# Fitting a Minibinder to a Universal Stress Protein

How can one small protein cover a greasy surface while also satisfying the charges around it? That is the problem posed by this site on a universal stress protein, where aromatic and aliphatic side chains lie among charged helical residues and a basic loop. Our binder is a helical minibinder of 78 residues. Every structure and every effect on binding described here comes from computation, not experiment.

Target sequence: MYSKIMLPVDLNEEESWSKALPTALTLCRSFNASLHLVTVLPDYNMPIVGSYFPKDFASKAHEAIAEAQRAFIKANVPADVRAQSVIVDGSPWEAIIKVAKKLEIDLIVMASHNKRKFADYVLGPNAEHVVHHAKMSVMIVR

Starting binder: MEELIKIVEDMAKELLKMLDPELKKEFEEVYKETEREMREVLNAPGGTEKQMIVIVLKFVSEYFEFYRESQKRKAAAQ

Co-folded model of the target and the binder:
């Protein structure tokens, strides 16, 4: 039924994965599906922020996130689950949908979390946009 | 690593000038927590620049959330 399952992860926010990851792993084992961990980096090259950062920041940022993803997989993903890590720059929900389409993901598993008081989202802003715009199945883990 | 702490501080100062009082109050909490996390890495015996960069990237993501919300509110007020 499912062959490629995506799990978006904010490596600095445990609530973005602590409940969703066990669910995704169970589904991967049940369907013999591969797990695709996606971390979205902000667009730190946009003019409003880009002038603050040194020239080599982009390469250092990608290297730092790649190392953090490897550590995450080693600590949290059982060896019998095929895992791939993906790093992408951009707006979180837009990047998630673009990557899911490109990789032919058939299920997105993600947490519902809204930590901002100014947003009136039931599911959290990224989860709500992903559910609204994705072309494949989405599972929201609460 | 202290360079990244200064960058975050400079970014926070400029964003606070743009925010309305409600957003400013919430963003000040975000900056306070970010600064605390960066200081922990700086002072830890095993702290690395990579750990610091991951914290900074989270801060940049939060910066954009508040910036976009502020722009949205200004557009609605016109």
């Amino acid at each position: 039924m499912y062959s490629k399952i995506m799990l978006p992860v904010d490596l600095n926010e445990e609530e973005s994965w602590s409940k969703a990851l066990p669910t995704a792993l169970t589904l991967c084992r049940s369907f013999n599906a591969s797990l695709h961990l996606v971390t979205v980096l902000p667009d730190y090259n946009m003019p409003i922020v880009g002038s603050y950062f040194p020239k080599d920041f982009a390469s250092k940022a990608h290297e730092a996130i790649a190392e953090a993803q490897r550590a995450f997989i080693k600590a949290n993903v059982p060896a019998d689950v095929r895992a791939q890590s993906v790093i992408v720059d951009g707006s979180p929900w837009e990047a998630i949908i673009k990557v899911a389409k490109k990789l032919e993901i058939d299920l997105i598993v993600m947490a519902s979390h809204n930590k901002r008081k100014f947003a009136d989202y039931v599911l959290g802003p990224n989860a709500e946009h992903v559910v609204h715009h994705a072309k494949m199945s989405v599972m929201i883990v609460r | 690593m202290e360079e990244l702490i200064k960058i975050v501080e400079d970014m926070a100062k400029e964003l606070l000038k743009m925010l309305d009082p409600e957003l400013k109050k919430e963003f000040e909490e975000v900056y306070k927590e970010t600064e605390r996390e960066m200081r922990e890495v700086l002072n830890a015996p095993g702290g690395t620049e990579k750990q610091m960069i991951v914290i900074v990237l989270k801060f940049v993501s939060e910066y954009f959330e508040f910036y976009r919300e502020s722009q949205k509110r200004k557009a609605a007020a016109q």

Substitutions are always in the binder. Each mutant is made from the running best and compared with it, and its substitutions are carried forward only if it takes that place.

## The aromatic patch and its surroundings

Q: Binder Ile7 rests against target Tyr52 and Phe53, and binder Glu65 forms a salt bridge with target Arg116. Do Ile7 to Phe and Glu65 to Ile leave binding intact?

A: No, they impair predicted binding. Phe7 adds target Pro54 and Ile65 reaches target Phe118 and Tyr121, but the salt bridge goes, as does binder Glu26's hydrogen bond to the target Lys117 backbone. The nonpolar gains probably cannot repay these polar losses.

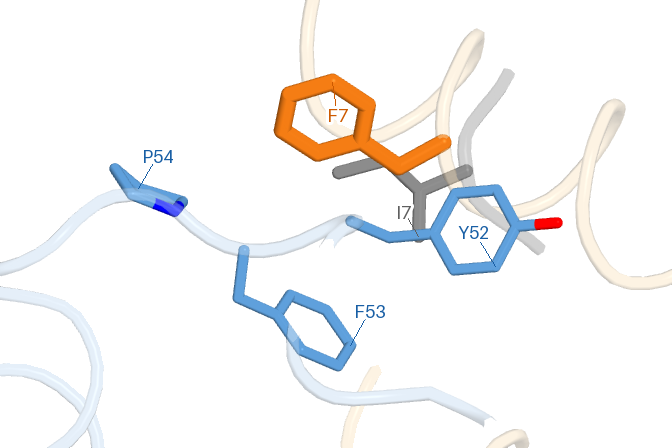
Ile7 to Phe beside target Tyr52, Phe53 and Pro54, with the old side chain gray, the new one orange and target residues blue. Here and below, any dashes link polar atoms that lie close in one sampled model; the text follows the consensus of the predictions, so the two can differ.

Q: Take Ile7 to Val, Ile55 to Thr, Val56 to Met and Lys58 to Val. Ile55 has no steady partner, Val56 touches target Phe53, and Lys58 touches target Asn12. Is this mutant worse at binding than the running best?

A: Yes, it is predicted to be worse. The substituted positions keep their partners, Met56 adds target Phe57, and Thr55 grazes target Asn12. However, binder Val54 loses its backbone hydrogen bond to that asparagine, suggesting that the third helix sits less well.

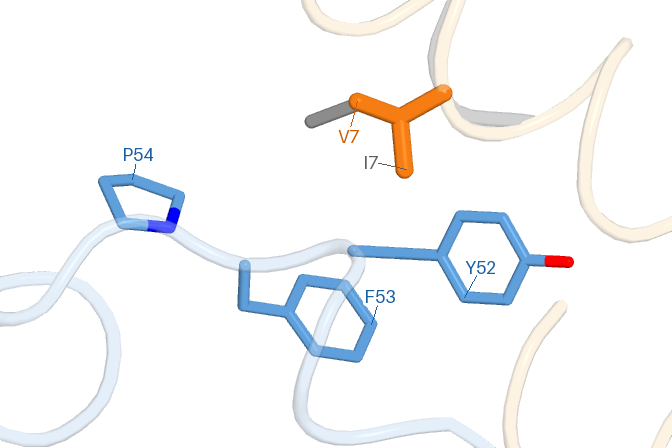
Ile7 to Val beside target Tyr52, Phe53 and Pro54.

Q: Binder Met11 lies against target Val49, Tyr52 and Phe53, while binder Val30 just reaches target Arg116. What is the binding outcome of Met11 to Ile with Val30 to Ser?

A: A predicted improvement, and this becomes the running best. Ile11 keeps the same partners, Ser30 hydrogen-bonds to target Arg116, and binder Glu29 gains a salt bridge with target Lys117. A less flexible hydrophobic side chain may help, as may a hydroxyl beside the basic loop; we cannot separate the two.

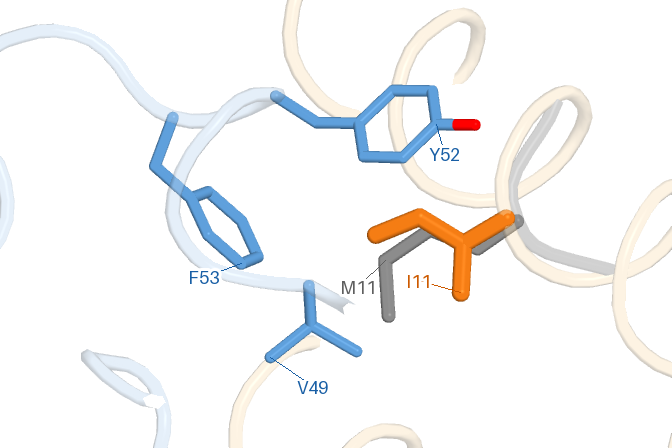
Met11 to Ile beside target Val49, Tyr52 and Phe53.

Q: Binder Glu14 skims target Tyr52, and binder Glu65 still pairs with target Arg116. Does binding survive Glu14 to Phe and Glu65 to Arg unharmed?

A: No, modelled binding suffers. Phe14 finds target Ile48, while binder Ile11 loses target Val49. Arg65 hydrogen-bonds to the target Lys117 backbone but brings its positive charge close to target Arg116. Trading attraction for repulsion is a likely cost.

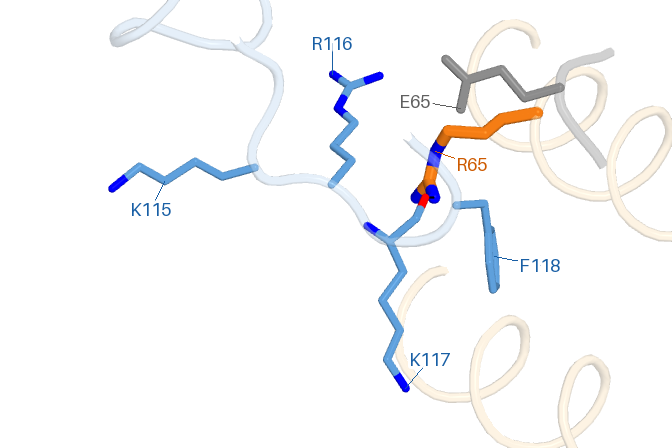
Glu65 to Arg beside target Lys115, Arg116, Lys117 and Phe118.

Q: Binder Ile7 covers target Tyr52 and Phe53, and binder Tyr63 covers target Ile48 and Val49. Is a mutant with Ile7 to Glu and Tyr63 to Met worse than the running best?

A: Yes, far worse in the prediction. Glu7 retains only target Phe53 and Met63 only target Ile48, while binder Ile11 also loses target Phe53. A carboxylate is costly to shield from water, and removing a ring probably thins the hydrophobic cover further.

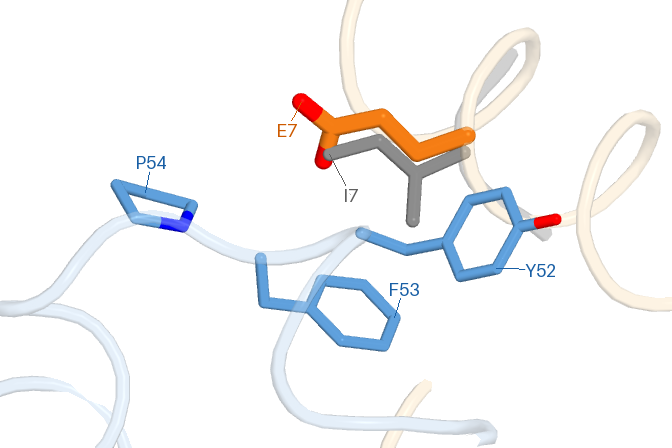
Ile7 to Glu beside target Tyr52, Phe53 and Pro54.

## The binder's third helix and its neighbours

Q: Binder Ile55 lacks a steady partner, and binder Val56 now touches target Phe53 and Phe57. What comes of Ile55 to Val with Val56 to Met?

A: No meaningful shift in computed binding, so the running best stands. Met56 meets the same rings and Val55 brushes target Asn12. Both remain hydrophobic, which may explain the tolerance, although some contacts elsewhere lapse.

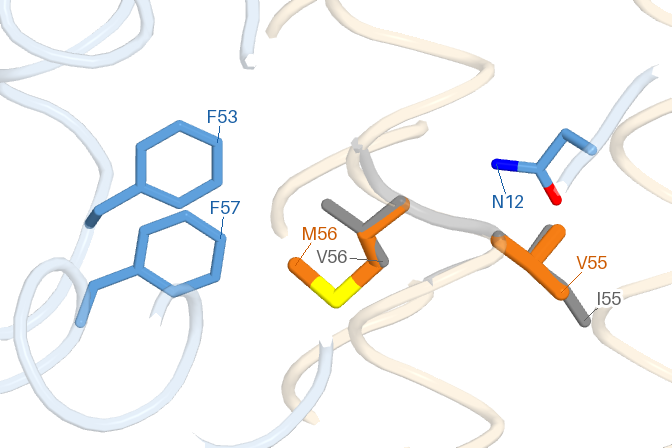
Val56 to Met and Ile55 to Val with target Asn12, Phe53 and Phe57.

Q: Binder Glu26 hydrogen-bonds to the target Lys117 backbone, binder Leu57 nestles among target Pro42, Tyr44, Phe57, Ala61 and Ile65, and binder Tyr67 touches target Ile48. Do Glu26 to Leu, Ile55 to Asp, Leu57 to Met and Tyr67 to Phe leave binding intact?

A: No, predicted binding weakens, and the binder shifts on the target. Leu26 exchanges its hydrogen bond for contact with target Val122, and Met57 gains target Leu41 but loses target Tyr44, Phe57 and Ala61. Asp55 hardly reaches target Asn12. Phe67 adds target Met46 and Val49, apparently too little to compensate.

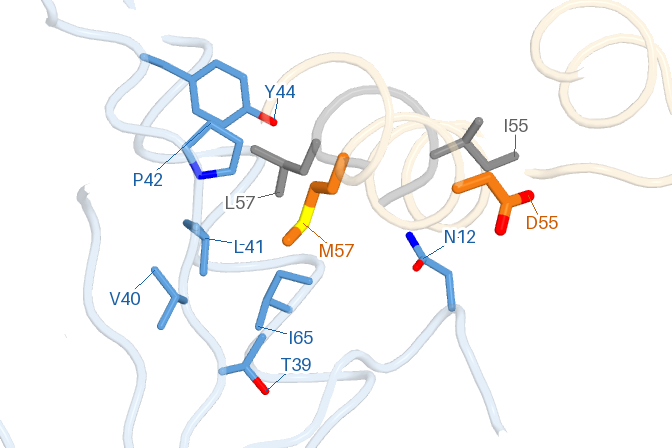
Leu57 to Met and Ile55 to Asp with target residues including Asn12, Leu41, Pro42, Tyr44 and Ile65.

Q: Binder Glu49 forms a salt bridge with target Lys60. If Glu49 to Arg accompanies Ile7 to Ala at the aromatic patch, is the mutant worse?

A: Yes, it is expected to bind less well. Ala7 still touches target Tyr52 and Phe53, but Arg49 loses the bridge and only skims target Pro54 and Asp56. Both the charge reversal and alanine's smaller surface could contribute.

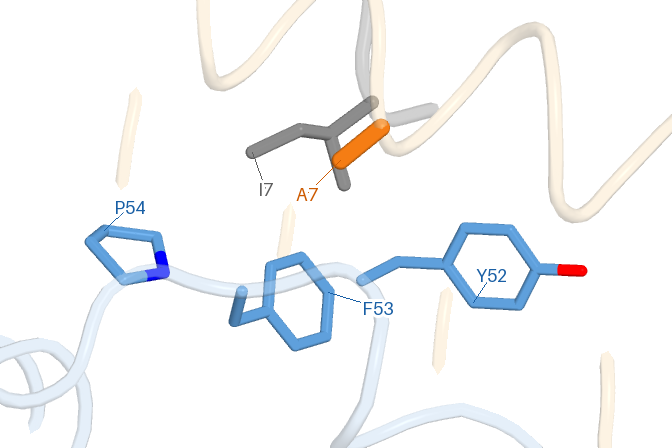
Ile7 to Ala beside target Tyr52, Phe53 and Pro54.

Q: Binder Leu4 touches target Phe57, and binder Val60 fits against target Pro42, Tyr44 and Phe53. What is the outcome of Leu4 to Val with Val60 to Leu?

A: A reduction in predicted binding. Val4 makes no lasting contact, Leu60 loses target Tyr44, and binder Ser30 loses its hydrogen bond. All these substitutions preserve hydrophobicity, so reach and shape probably matter too.

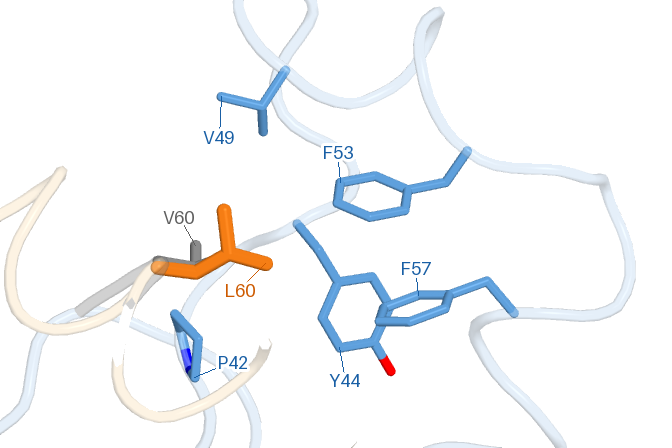
Val60 to Leu among target Pro42, Tyr44, Val49, Phe53 and Phe57.

Q: Consider Leu4 to Tyr, Val54 to Ile, Ser61 to Gly and Glu62 to Asp. Leu4 meets target Phe57, Val54 has a backbone hydrogen bond with target Asn12, Ser61 touches target Pro42, and Glu62 pairs with target Lys115 and Arg116. Is binding left intact?

A: Yes, and it is predicted to improve, giving a new running best. Tyr4 spans target Pro54 and Phe57, Ile54 keeps the hydrogen bond and adds target Ala64, and Asp62 keeps the salt bridges. Gly61 scarcely meets target Pro42. Better packing may outweigh the loss of the polar links from binder Glu29 and Ser30, but no single substitution can take the credit.

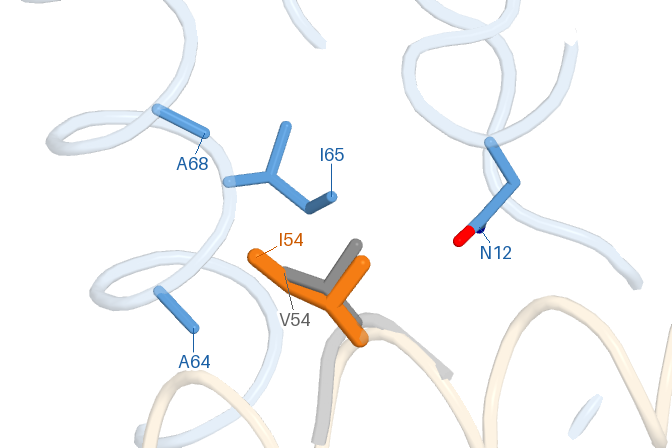
Val54 to Ile beside target Asn12, Ala64, Ile65 and Ala68.

Q: Binder Leu15 has no steady target partner, while binder Tyr63 lies on target Ile48 and Val49. Is the mutant with Leu15 to Gln and Tyr63 to Phe worse?

A: No, it is computed to be equivalent, and it is not carried forward. Gln15 remains disengaged and Phe63 keeps the same partners, suggesting that the ring does this job without its hydroxyl.

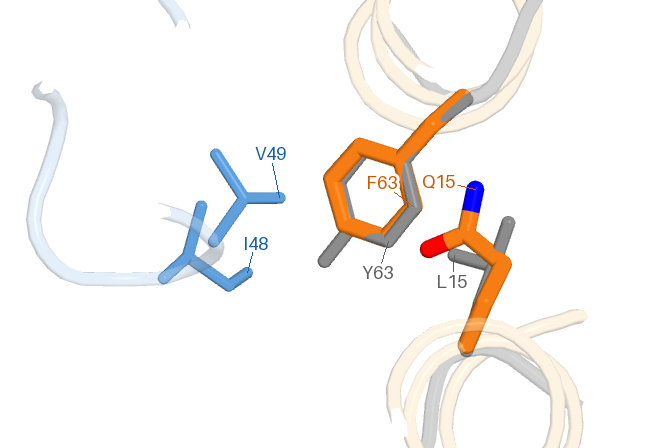
Tyr63 to Phe and Leu15 to Gln with target Ile48 and Val49.

Q: Binder Ile11 sits on the aromatic patch, and binder Lys50 pairs with target Glu63 and Glu67. Binder Ile53 touches target Phe57, Lys60, Ala61 and Ala64, and binder Glu69 touches target Phe118. What follows from Ile11 to Phe, Lys50 to Ser, Ile53 to Tyr and Glu69 to Val?

A: Modelled binding falls. Phe11 adds target Ile48 and Val69 keeps target Phe118, but Tyr53 loses target Ala64. Ser50 cannot form salt bridges, and binder Glu49 also parts from target Lys60. Losing charge pairing along this target helix is a plausible cause.

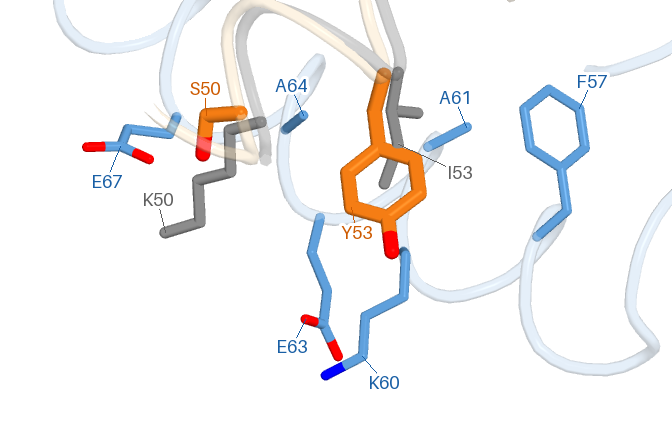
Ile53 to Tyr and Lys50 to Ser with target Phe57, Lys60, Ala61, Glu63, Ala64 and Glu67.

## The target's basic loop and the binder's periphery

Q: Binder Asp10 leans on target Tyr52, and binder Glu69 on target Phe118. Do Asp10 to Ala and Glu69 to Lys leave binding intact?

A: No, they are predicted to impair it. Ala10 keeps its partner, but Lys69 has none. Binder Leu23 loses target Phe118, and binder Glu26 loses target Lys117. Added positive charge may be unsettling the already basic loop.

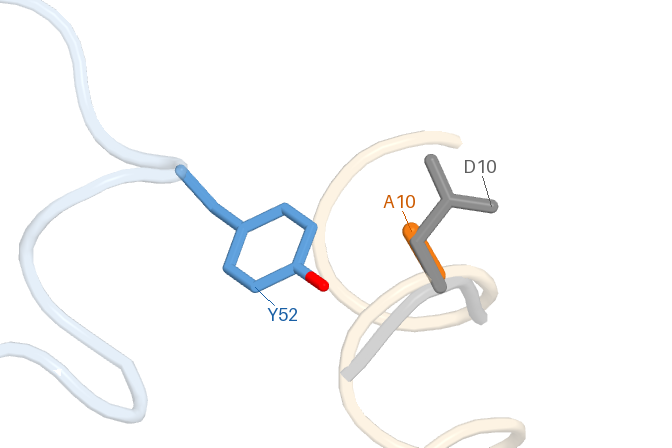
Asp10 to Ala beside target Tyr52.

Q: Binder Phe66 presses against target Arg116 and Phe118, and binder Arg73 grazes the latter. Is a mutant with Phe66 to Leu and Arg73 to Val worse?

A: Yes, its computed binding is worse. Leu66 only brushes target Arg116, Val73 has no steady contact, and binder Leu23 and Glu26 again lose loop contacts. The broad ring probably supports this loop better than leucine can.

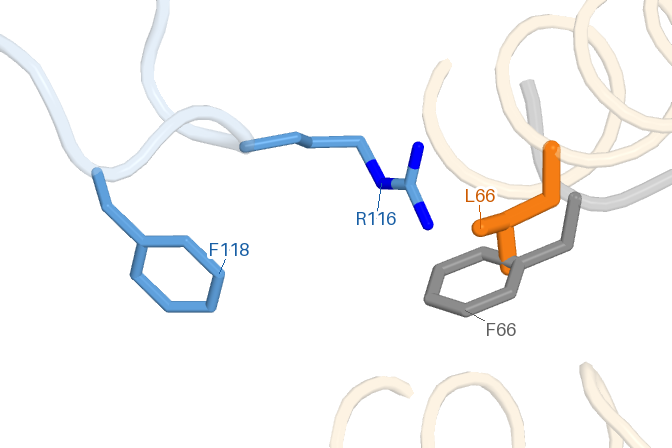
Phe66 to Leu beside target Arg116 and Phe118.

Q: Neither binder Glu9, in the first helix, nor binder Ala44, in a loop, steadily contacts the target. What is the outcome of Glu9 to Lys with Ala44 to Ser?

A: No meaningful shift is predicted, and the running best stays. Neither new residue engages the target, which likely explains why even a charge reversal passes unnoticed.

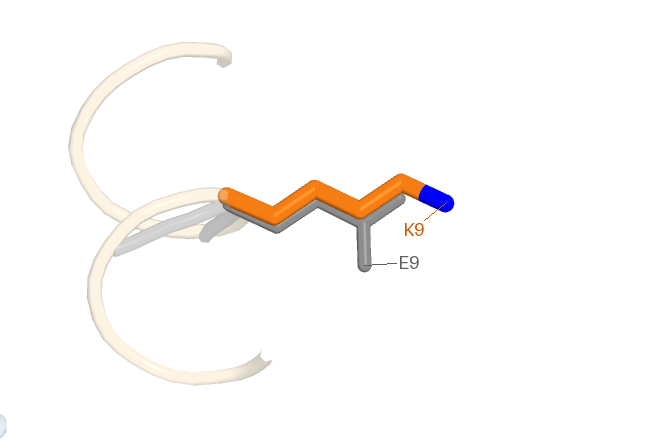
Glu9 to Lys, with no target residue near enough to draw.

Q: Binder Glu35 has no steady partner, whereas binder Glu65 pairs with target Arg116. Do Glu35 to Ile and Glu65 to Asp preserve binding?

A: Yes, predicted binding is essentially untouched, and the running best is unchanged. Ile35 stays out of contact and Asp65 keeps the salt bridge. Set beside the isoleucine and arginine mutants, this suggests that charge matters more than length at binder position 65.

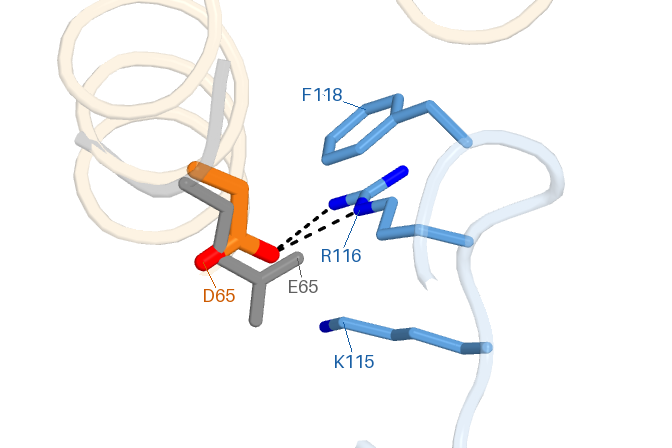
Glu65 to Asp beside target Lys115, Arg116 and Phe118.

Q: Binder Glu26 holds the target Lys117 backbone and touches target Phe118, while binder Ile54 engages target Asn12 and Ala64. Is the mutant with Glu26 to Asp and Ile54 to Tyr worse?

A: Yes, far worse by prediction. Asp26 makes no stable contact, and Tyr54 moves onto target Ile65 and Ala68, giving up the backbone hydrogen bond. The aspartate may be too short and the tyrosine too bulky.

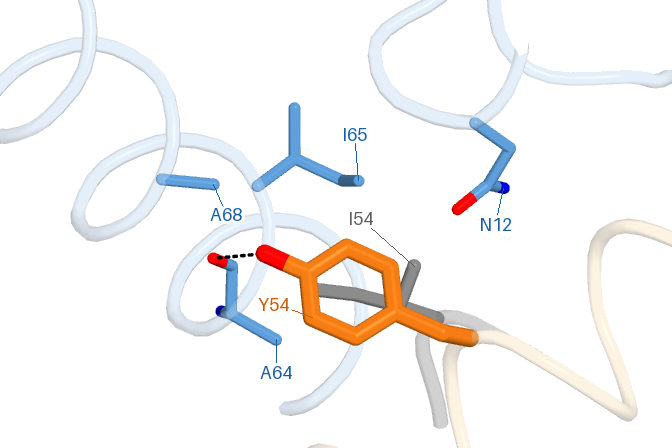
Ile54 to Tyr beside target Asn12, Ala64, Ile65 and Ala68.

Q: With binder Glu26 on that same loop and binder Val56 against target Phe53 and Phe57, what comes of Glu26 to Leu and Val56 to Leu?

A: A large reduction in predicted binding. Leu56 keeps its partners, but Leu26 loses the hydrogen bond and touches target Tyr121 instead. Salt bridges also break between binder Asp62 and target Lys115, and between binder Glu65 and target Arg116. Every mutant lacking Glu26 fares worse, suggesting that it anchors the loop, although it is never changed alone.

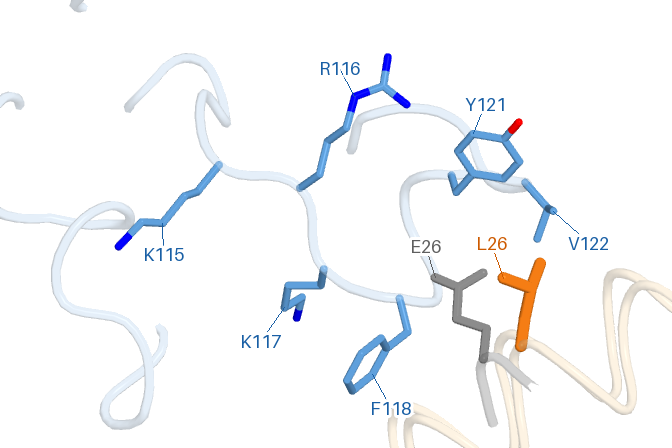
Glu26 to Leu with target Lys115, Arg116, Lys117, Phe118, Tyr121 and Val122.

## The whole interface

The overall best design carries Leu4 to Tyr, Met11 to Ile, Val30 to Ser, Val54 to Ile, Ser61 to Gly and Glu62 to Asp. It is predicted to bind far better than the start, with a confidently modelled interface.

Final binder: MEEYIKIVEDIAKELLKMLDPELKKEFEESYKETEREMREVLNAPGGTEKQMIIIVLKFVGDYFEFYRESQKRKAAAQ

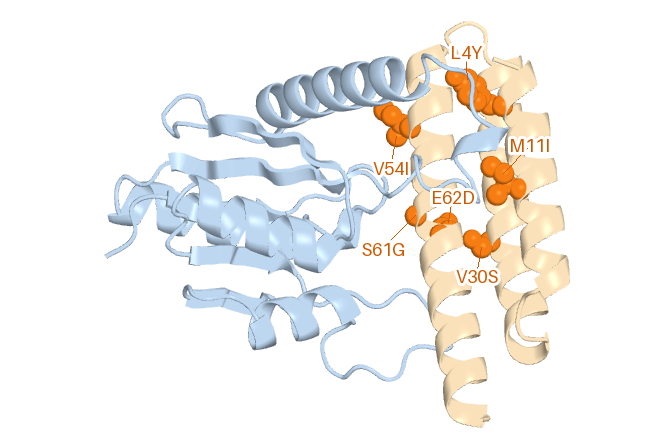
The final complex, with the target pale blue, the binder pale orange and side chains that differ from the start as orange spheres.

So what does this target want? Over its hydrophobic surface, the predictions favor a close nonpolar fit. Binder Tyr4, Ile7 and Ile11 cover the stretch from target Val49 to Phe57, while binder Ile53, Ile54, Val56, Leu57 and Val60 supply aliphatic packing from the third helix. Rings at binder positions 63 and 64 cover target Ile48 and Val49.

Around that surface, the predictions favor complementary charge: binder Glu49 opposite target Lys60, binder Lys50 opposite target Glu63 and Glu67, and acids at binder positions 62 and 65 facing target Lys115 and Arg116. The same loop appears to want binder Glu26 reaching its backbone and binder Phe66 against target Phe118.

Because the substitutions come in groups, these preferences remain inferences. They argue against a charge at binder position 7, positive residues facing the basic loop, a bulky ring at binder position 54, and buying extra hydrophobic contact at the price of an established salt bridge or backbone hydrogen bond.